The target is an iron transporter from Eubacteriales, possibly a single domain of it: MTLDLAVKGQKIEVITIPDENIRAQAIRLGIYEGAKLVCSEKLPAGPVILQNRMQEIAIGRNLAKKIAIKTI

The starting antibody Fv, with each chain numbered sequentially, is: VH: EVQLVQSGAEVKKPGASVKVSCKASGYTFTDANMHWVRQAPGQGLEWIGGIILFDGEAFYRRKFQGRVTMTADTSTSTVYMELSSLRSEDTAVYYCARSGLFRPIFDYWGQGTLVTVSS VL: DVQVTQSPSSLSASVGDRVTITCRSSESTYTKGLGNKLSWYLHKPGKAPQLLIYEADKLQSGVPDRFSGSGSGTDFTLTISSLQPEDFATYYCQQNKLFRFTFGQGTKVEIK

Here is the predicted structure of the unmutated complex.
């Protein structure tokens, strides 16, 4: 599934980011293949809010659609 | 030095639209997010919405959903806020404010833009 | 929506006084690992707002240390230990957990 389909409270693991440019951008946000994150919130008509231990980050839905994940 | 410079004051009639600009300098534009906050006369600060600059997507307070559009032009490091269907209660000073990617605090603010809506 | 309520709405004080402003959030601001997502701002007429305190108790760079913040969860306090003439302003708390941003109504501090 893709990151835009995550729901509030799900723990997720990033499987793959096929686009090399998106993969390079996402690393700055702590989003990389194998990263474990929590979907803390998904704002209506708005970003997906992710949390790791140290950070809280907003990701737009269009970028989130390009990031493959699994639930864990 | 971080600077946010906004466009000048506007006078509009009810039912019109207004577009306010905020030009950023002194940092890498996409390394932060941008927000809009307003203050009507005699009122407190009110968050309107924000834009995630590295993907260009905006999100809005529910009250403004459907009347506000926030966009960015990365080539000019400028964020825009357009508010439509203006009413007299939209008379306010509008501020842009920068927030970091990892700490959503508004650490730098524009000088403010007065928008007056009168018949 | 998160509601944020400040008290008092206004106050008058003399230079040198200790001033205390309270802020209550309808939902907890606490995020495990990140602390309390509550900030304090100062706003003077004709000027842009200025960040004073973030994460409930952390002083922003360049802000005088007479300003301090305390509290956790839903209840927070801004303290000015010795009020100065330049502290005449309206003060706002802001909840910013999960990229939801809510300002309190403001507290106007007037110097006698």
């Amino acid at each position: 599934m893709t990151l835009d389909l995550a729901v509030k409270g799900q723990k997720i693991e990033v499987i793959t980011i096929p686009d090399e440019n998106i993969r390079a951008q996402a690393i700055r946000l702590g989003i990389y293949e194998g990263a474990k994150l929590v979907c803390s919130e998904k704002l209506p008509a708005g970003p997906v809010i992710l949390q790791n231990r140290m950070q809280e980050i907003a990701i737009g839905r269009n970028l989130a659609k390009k990031i493959a994940i699994k639930t864990i | 030095e971080v600077q946010l410079v906004q466009s000048g004051a506007e006078v509009k009639k009810p039912g019109a639209s207004v577009k306010v600009s905020c030009k950023a300098s002194g940092y890498t534009f996409t390394d932060a997010n941008m927000h809009w906050v307003r203050q009507a006369p005699g009122q407190g600060l009110e968050w309107i919405g924000g834009i995630i600059l590295f993907d260009g997507e905006a999100f809005y307070r529910r009250k403004f959903q459907g009347r506000v559009t926030m966009t960015a032009d990365t080539s000019t490091s400028t964020v825009y806020m357009e508010l439509s269907s203006l009413r007299s209660e939209d008379t306010a000073v509008y501020y842009c404010a920068r927030s970091g990617l990892f700490r959503p605090i508004f650490d730098y603010w524009g000088q403010g833009t007065l928008v007056t809506v009168s018949s | 929506d998160v509601q944020v309520t400040q008290s008092p709405s206004s106050l008058s004080a003399s230079v040198g006084d200790r001033v205390t402003i309270t802020c209550r959030s309808s939902e907890s601001t606490y995020t495990k690992g990140l602390g309390n997502k509550l900030s304090w701002y100062l706003h003077k007429p004709g000027k842009a707002p200025q960040l004073l305190i973030y994460e409930a108790d952390k002083l922003q760079s360049g802000v005088p240390d007479r300003f301090s913040g305390s509290g956790s969860g839903t209840d927070f306090t801004l303290t000015i230990s010795s009020l100065q003439p330049e502290d005449f302003a309206t003060y706002y708390c802001q909840q910013n957990k999960l990229f939801r941003f809510t300002f309190g109504q403001g507290t106007k501090v007037e110097i006698k």

Nothing here comes from a binding experiment; all structures and effects are predicted.

The first mutant combines heavy Ile52Ser/Phe102Ser with light Lys37His, and computed binding falls far below that of the starting design, the initial baseline. Originally, heavy Ile52 in CDR-H2 rests on target Pro47 and Ala58, heavy Phe102 in CDR-H3 covers target Leu29, Gln55 and Ile57, and light Lys37 in CDR-L1 grazes target Glu56. The mutant has no reliable pose, plausibly because two serines cannot replace that nonpolar surface.

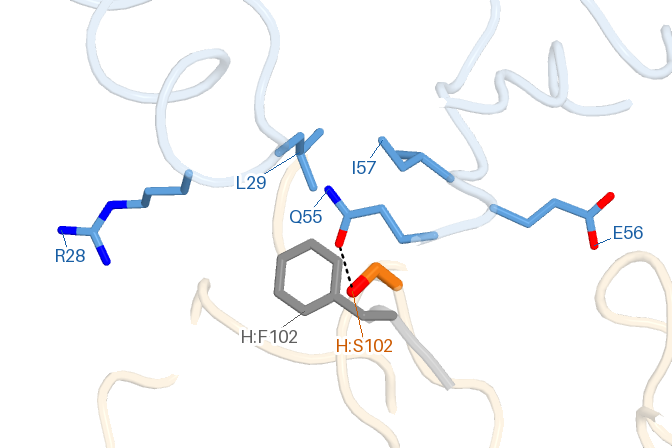
Heavy Phe102Ser, with the old side chain in gray, the new one in orange and target residues, including Leu29, Gln55 and Ile57, in blue. Each close-up shows one of several predicted models, with close polar atoms joined by dashes; the description keeps to bonds found in a majority of the models.

Heavy Ile52Thr with light Asn96Ser/Phe99Tyr leaves computed binding about level. Heavy Thr52 keeps target Ala58 but loses Pro47. In CDR-L3, light Ser96 brushes target Glu56, while light Tyr99 retains target Ile49 and Ala58 and gives up Glu56 and Ile57. New polar bonds from heavy Phe102 and light Lys37 to target Glu56 may compensate. The baseline stands.

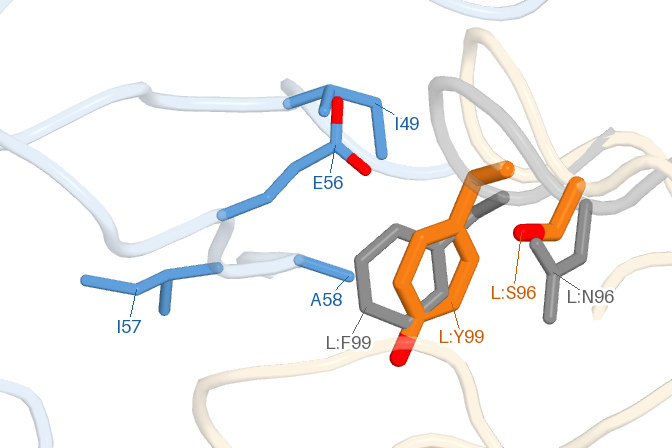
Light Asn96Ser/Phe99Tyr beside target Ile49, Glu56, Ile57 and Ala58.

With heavy Thr30Gln/Asp55Tyr, computed binding drops sharply. Heavy Thr30 in CDR-H1 hardly reaches target Arg28, whereas heavy Asp55 in CDR-H2 hydrogen-bonds to the target Gly60 backbone and lies against Leu63. A bulky ring may not fit there, although the mutant yields no dependable structure to show it.

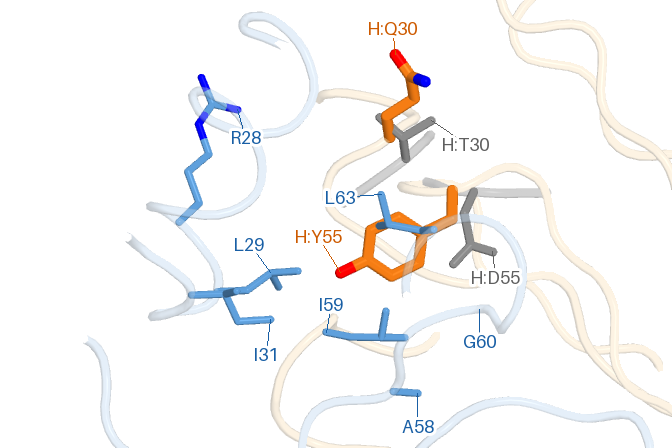
Heavy Thr30Gln/Asp55Tyr near target Arg28, Gly60 and Leu63.

Pairing heavy Ile52Val with light Asn96Pro sends computed binding far down, and no credible complex emerges. Valine shortens a side chain that meets target Pro47 and Ala58. Light Asn96 has no stable target contact, but proline restricts the backbone and could distort CDR-L3. Either change may be responsible.

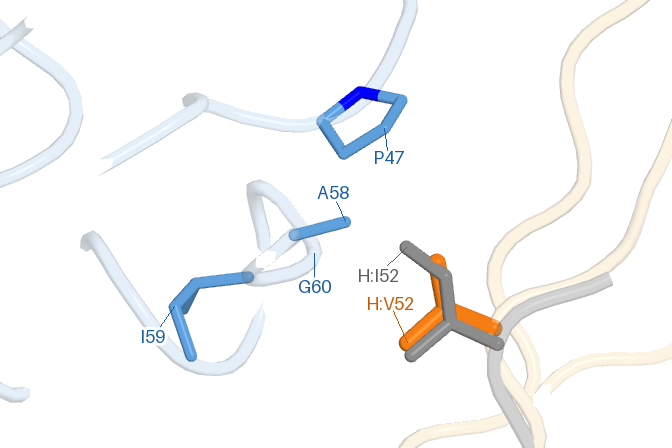
Heavy Ile52Val beside target Pro47 and Ala58.

For heavy Ile52Tyr/Glu57Asn, the fall in computed binding is large. Heavy Glu57 in CDR-H2 normally hydrogen-bonds to the backbone of target Arg61 and Asn62, and to the Asn62 side chain. Shorter, neutral asparagine may weaken this network, while tyrosine may crowd target Pro47 and Ala58. The pose is too uncertain to tell.

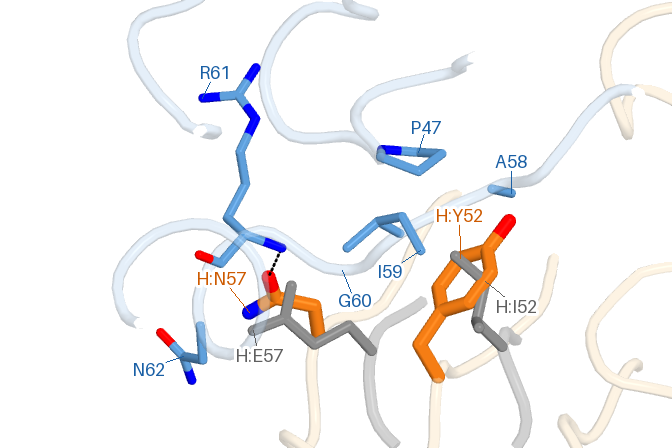
Heavy Ile52Tyr/Glu57Asn with target Pro47, Ala58, Arg61 and Asn62.

Heavy Phe54Trp with light Leu98Lys makes little difference to computed binding and is not kept. In CDR-H2, the larger ring adds target Gln25, Ala26 and Ile59 to its contacts with Leu29 and Leu63. In CDR-L3, lysine loses leucine's packing against target Ser40 and the backbone-mediated bond to Glu56, and approaches the like charge of target Lys8. The two effects may cancel.

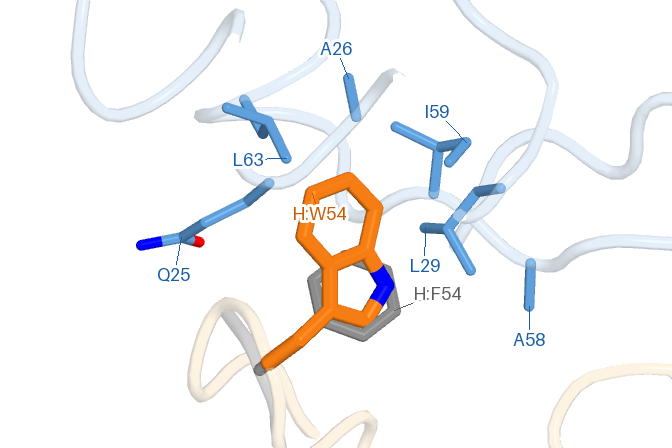
Heavy Phe54Trp among target Gln25, Ala26, Leu29, Ile59 and Leu63.

When heavy Glu57His accompanies light Gly33Gln, computed binding holds steady. Histidine bonds to the backbone of target Ala45 and Arg61, giving up Asn62, and glutamine in CDR-L1 adds packing against target Gln51 and Arg53. Possibly offsetting this, hydrogen bonds from heavy Asp55 to target Gly60 and from light Lys32 to target Gln51 disappear. The baseline is unchanged.

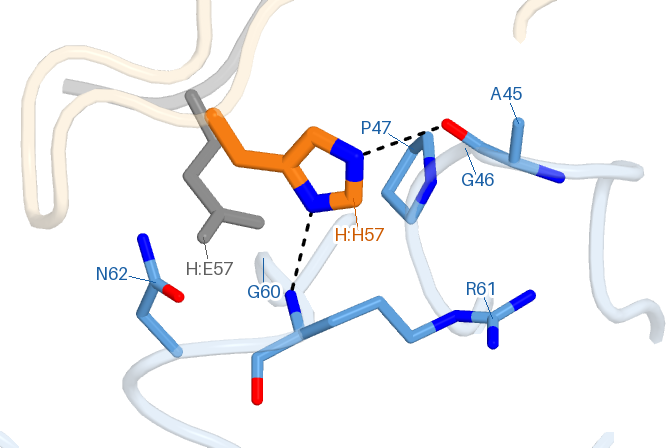
Heavy Glu57His near target Ala45, Gly46, Gly60 and Arg61.

Heavy Glu57Asp with light Gly33Asp raises computed binding, and both changes enter the baseline. Heavy Asp57 keeps the bond to the target Arg61 backbone and adds a salt bridge to its side chain. It releases target Asn62, which heavy Asp55 now engages. Light Asp33, like glycine, only skims target Arg53, so the rearranged CDR-H2 is a plausible cause, though neither change is tested alone.

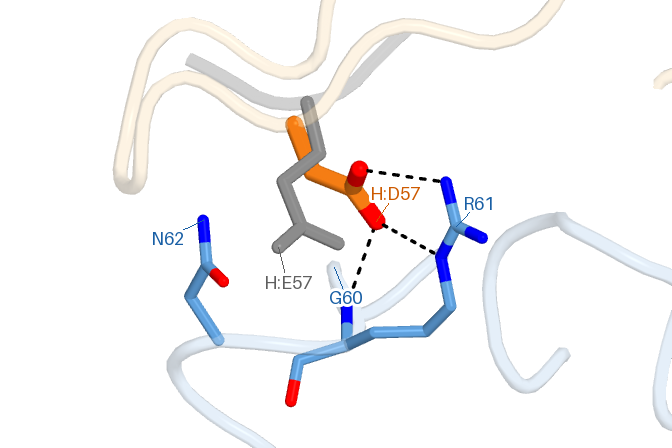
Heavy Glu57Asp beside target Gly60, Arg61 and Asn62.

On this baseline, heavy Asp57Leu with light Lys32Asp brings computed binding down steeply, leaving no trustworthy pose. Leucine's side chain can form neither the salt bridge nor the hydrogen bond with target Arg61. Light Lys32 in CDR-L1 binds target Gln51 through its own backbone, so the effect of reversing its charge is less clear.

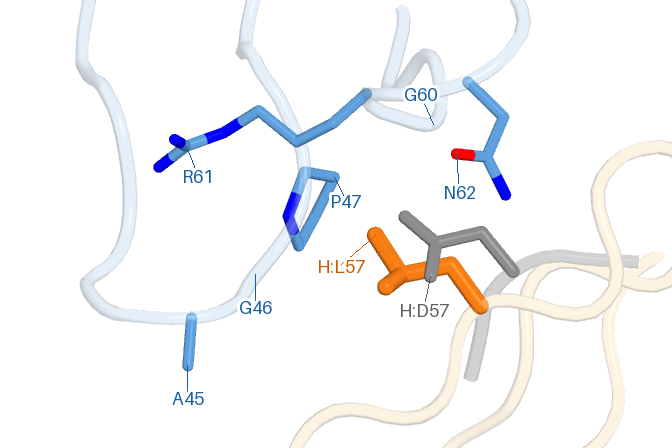
Heavy Asp57Leu with target Pro47, Gly60, Arg61 and Asn62.

Heavy Asp57Arg with light Lys32Arg lowers computed binding greatly, and the antibody cannot be placed with confidence. The light change preserves charge, but the heavy change replaces the acidic partner of target Arg61 with another arginine, making repulsion a reasonable suspect.

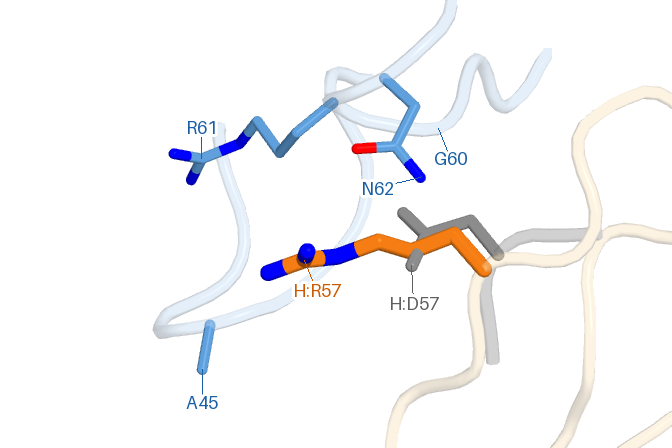
Heavy Asp57Arg with target Ala45, Gly60, Arg61 and Asn62.

In the mutant carrying heavy Phe59Ile and light Leu34Arg, computed binding goes down. Heavy Ile59 in CDR-H2 still meets target Pro47 and adds Leu43. Light Leu34 in CDR-L1 lies across target Gln51, Met54, Gln55 and Glu56, whereas arginine merely grazes Gln55. That lost packing, with the lost bond from light Lys32 to target Gln51, probably outweighs the gains.

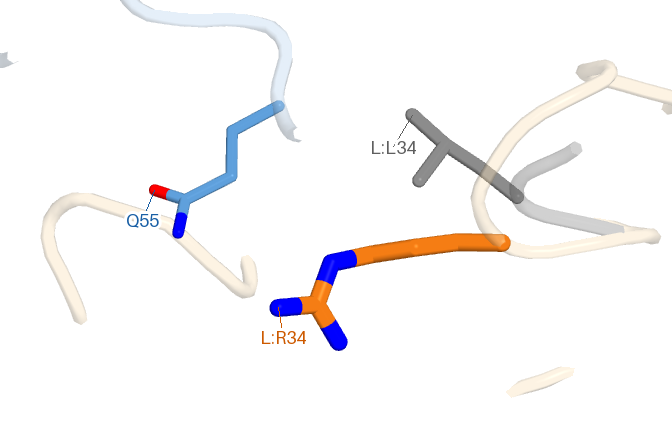
Light Leu34Arg near target Gln55, with the old binder superimposed on the new pose.

Heavy Phe54Thr/Asp55Glu reduces computed binding. The phenylalanine ring spans target Gln25, Leu29 and Leu63, while threonine scarcely reaches Gln25. Glutamate keeps the bond to the target Leu63 backbone but loses aspartate's bonds to Asn62. Both the ring's breadth and the acid's length may matter.

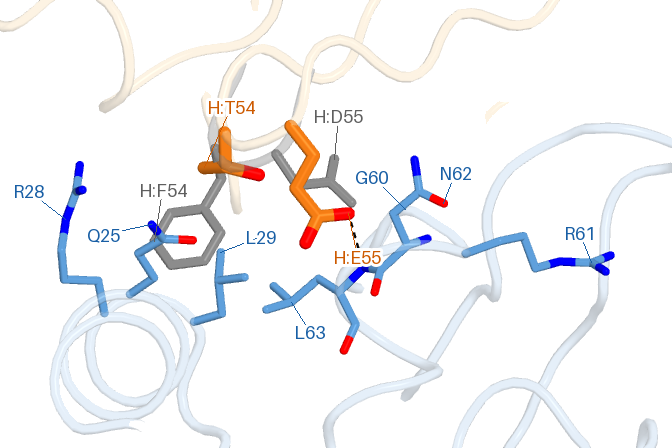
Heavy Phe54Thr/Asp55Glu among target Gln25, Leu29, Asn62 and Leu63.

Combining heavy Asp55Tyr with light Phe99Ile produces a large drop in computed binding and no convincing pose. The changes remove a small acid bonded to target Asn62 and Leu63, and a ring covering target Ile49, Glu56, Ile57 and Ala58. Both mutants containing heavy Tyr55 fare badly, suggesting a poor fit, although each carries a second change.

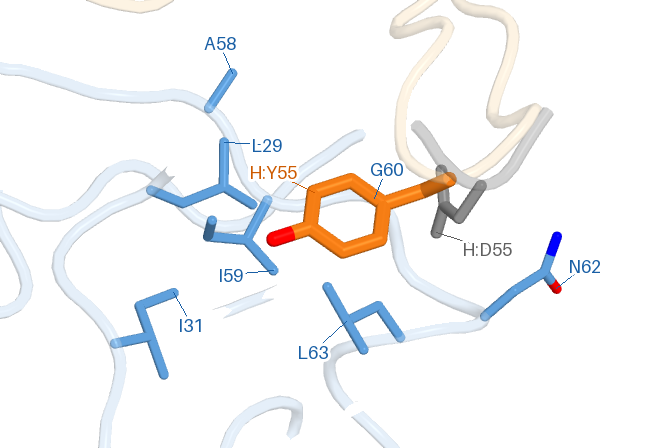
Heavy Asp55Tyr, superimposed on the earlier design's pose, near target Gly60, Asn62 and Leu63.

With light Asp33Gly/Lys37Arg/Leu98Gly, computed binding goes up, and this mutant becomes the baseline. The restored light Gly33 makes only glancing contacts, light Arg37 grazes target Glu56 as lysine does, and light Gly98 gives up packing against target Ser40 and Glu41. Elsewhere, heavy Ile52 gains target Gly60 and heavy Phe59 gains target Leu43. These contacts do not clearly explain the rise.

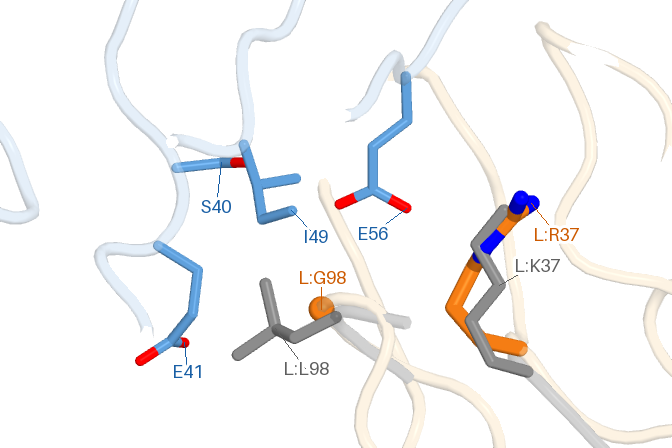
Light Lys37Arg/Leu98Gly near target Ser40, Glu41, Ile49 and Glu56.

Heavy Phe102Trp with light Gly33Arg takes computed binding down. Tryptophan retains target Leu29, Gln55 and Ile57 and adds Arg28. Light Arg33 settles against target Gln51, which loses its hydrogen bond to light Lys32. That loss may cost more than the added packing returns, but a penalty from the larger ring cannot be excluded.

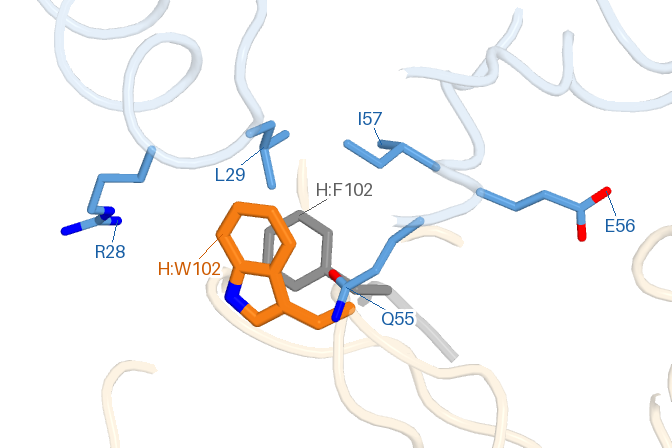
Heavy Phe102Trp beside target Arg28, Leu29, Gln55 and Ile57.

For heavy Asp57Glu with light Asn96Asp, computed binding rises, and both changes are carried forward. The restored glutamate trades the salt bridge with target Arg61 for hydrogen bonds to Asn62. Heavy Asp55 regains its bond to target Gly60, and heavy Phe102 gains a backbone-to-backbone bond with target Glu56. Light residue 96 has no stable target contact before or after, so any contribution is presumably indirect. Since the opposite exchange at heavy 57 also accompanies a rise, neither acid is clearly superior.

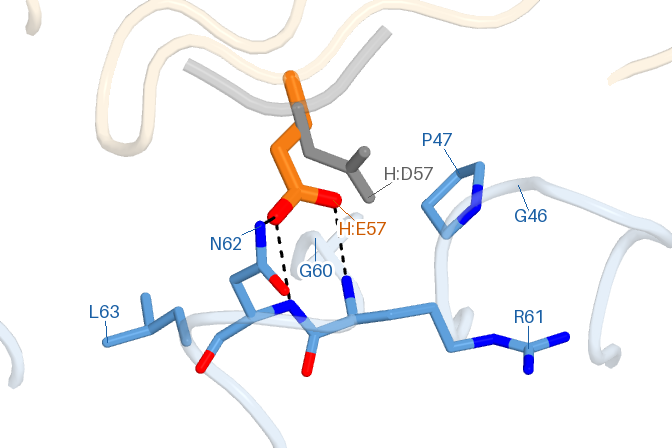
Heavy Asp57Glu beside target Gly60, Arg61 and Asn62.

Heavy Thr30Pro/Phe59Leu with light Thr31Met cuts computed binding severely, leaving the pose unresolved. Heavy Thr30 now hydrogen-bonds to target Arg28, which a proline side chain cannot do, and leucine may cover target Pro47 less well than phenylalanine. Light Thr31 in CDR-L1 only brushes target Gln51. The three effects cannot be separated.

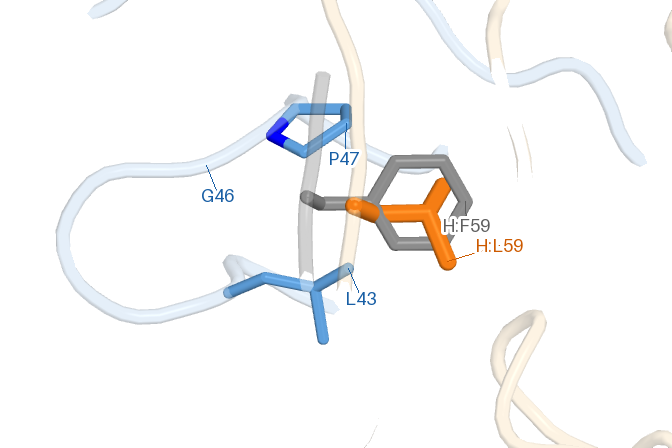
Heavy Phe59Leu near target Leu43, Gly46 and Pro47.

When heavy Phe102His/Pro104Glu joins light Leu34Ser, computed binding goes far down. Histidine keeps target Gln55 but loses Leu29, Ile57 and the backbone bond to Glu56, and serine retains none of leucine's packing. Heavy Glu104 in CDR-H3 makes no lasting contact, and it replaces a proline close to target Glu56, which loses a salt bridge with light Arg37. Lost nonpolar contact and an ill-placed charge may both contribute.

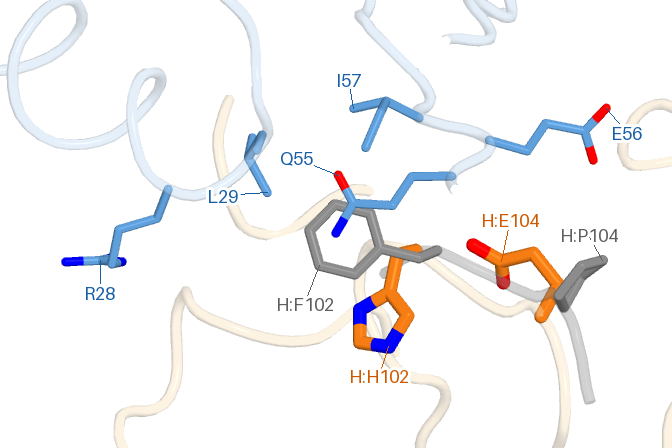
Heavy Phe102His/Pro104Glu with target Leu29, Gln55, Glu56 and Ile57.

The best design overall is the baseline reached with heavy Asp57Glu and light Asn96Asp. After the reversions, it differs from the start only by light Lys37Arg/Asn96Asp/Leu98Gly. Its computed binding is far higher than at the start, and its interface is predicted with moderate confidence.

Its sequence is: VH: EVQLVQSGAEVKKPGASVKVSCKASGYTFTDANMHWVRQAPGQGLEWIGGIILFDGEAFYRRKFQGRVTMTADTSTSTVYMELSSLRSEDTAVYYCARSGLFRPIFDYWGQGTLVTVSS VL: DVQVTQSPSSLSASVGDRVTITCRSSESTYTKGLGNRLSWYLHKPGKAPQLLIYEADKLQSGVPDRFSGSGSGTDFTLTISSLQPEDFATYYCQQDKGFRFTFGQGTKVEIK

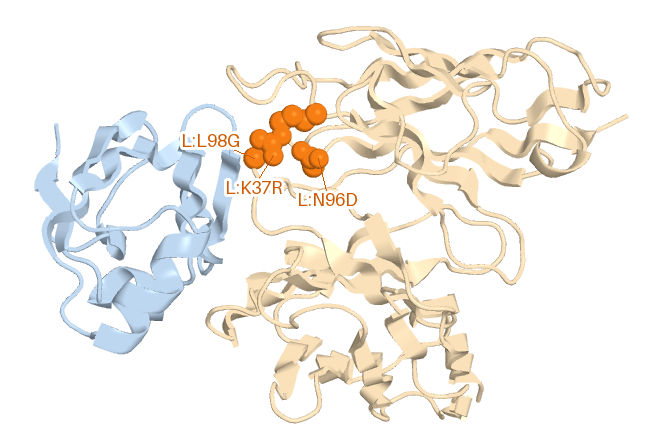
The whole final complex, with the target in pale blue, the binder in pale orange and side chains that differ from the start as orange spheres.

Against this target, the predictions favor broad nonpolar side chains over the helices and strands. Aromatic rings at heavy 54 and 102 share target Leu29, heavy Ile52 and Phe59 cover target Pro47, light Phe99 meets target Ile49 and Ala58, and light Leu34 lies along target Met54 to Glu56.

Around this packing, they favor aspartate at heavy 55 and either acid at heavy 57, facing the backbone of target Gly60 to Leu63, although histidine at heavy 57 is tolerated in one combination. Heavy Thr30 and Asp31 hold target Arg28, and the light Lys32 backbone holds target Gln51. Light Arg37, which pairs with target Glu56 in the final model, is favored together with light Asp96 and Gly98, without separate credit for any of them.

Because every mutant carries several changes, what to avoid is inferred. The predictions argue against small or polar replacements at heavy 54 and 102, arginine or serine at light 34, tyrosine at heavy 55, leucine, arginine or asparagine at heavy 57, and new prolines in the binding loops.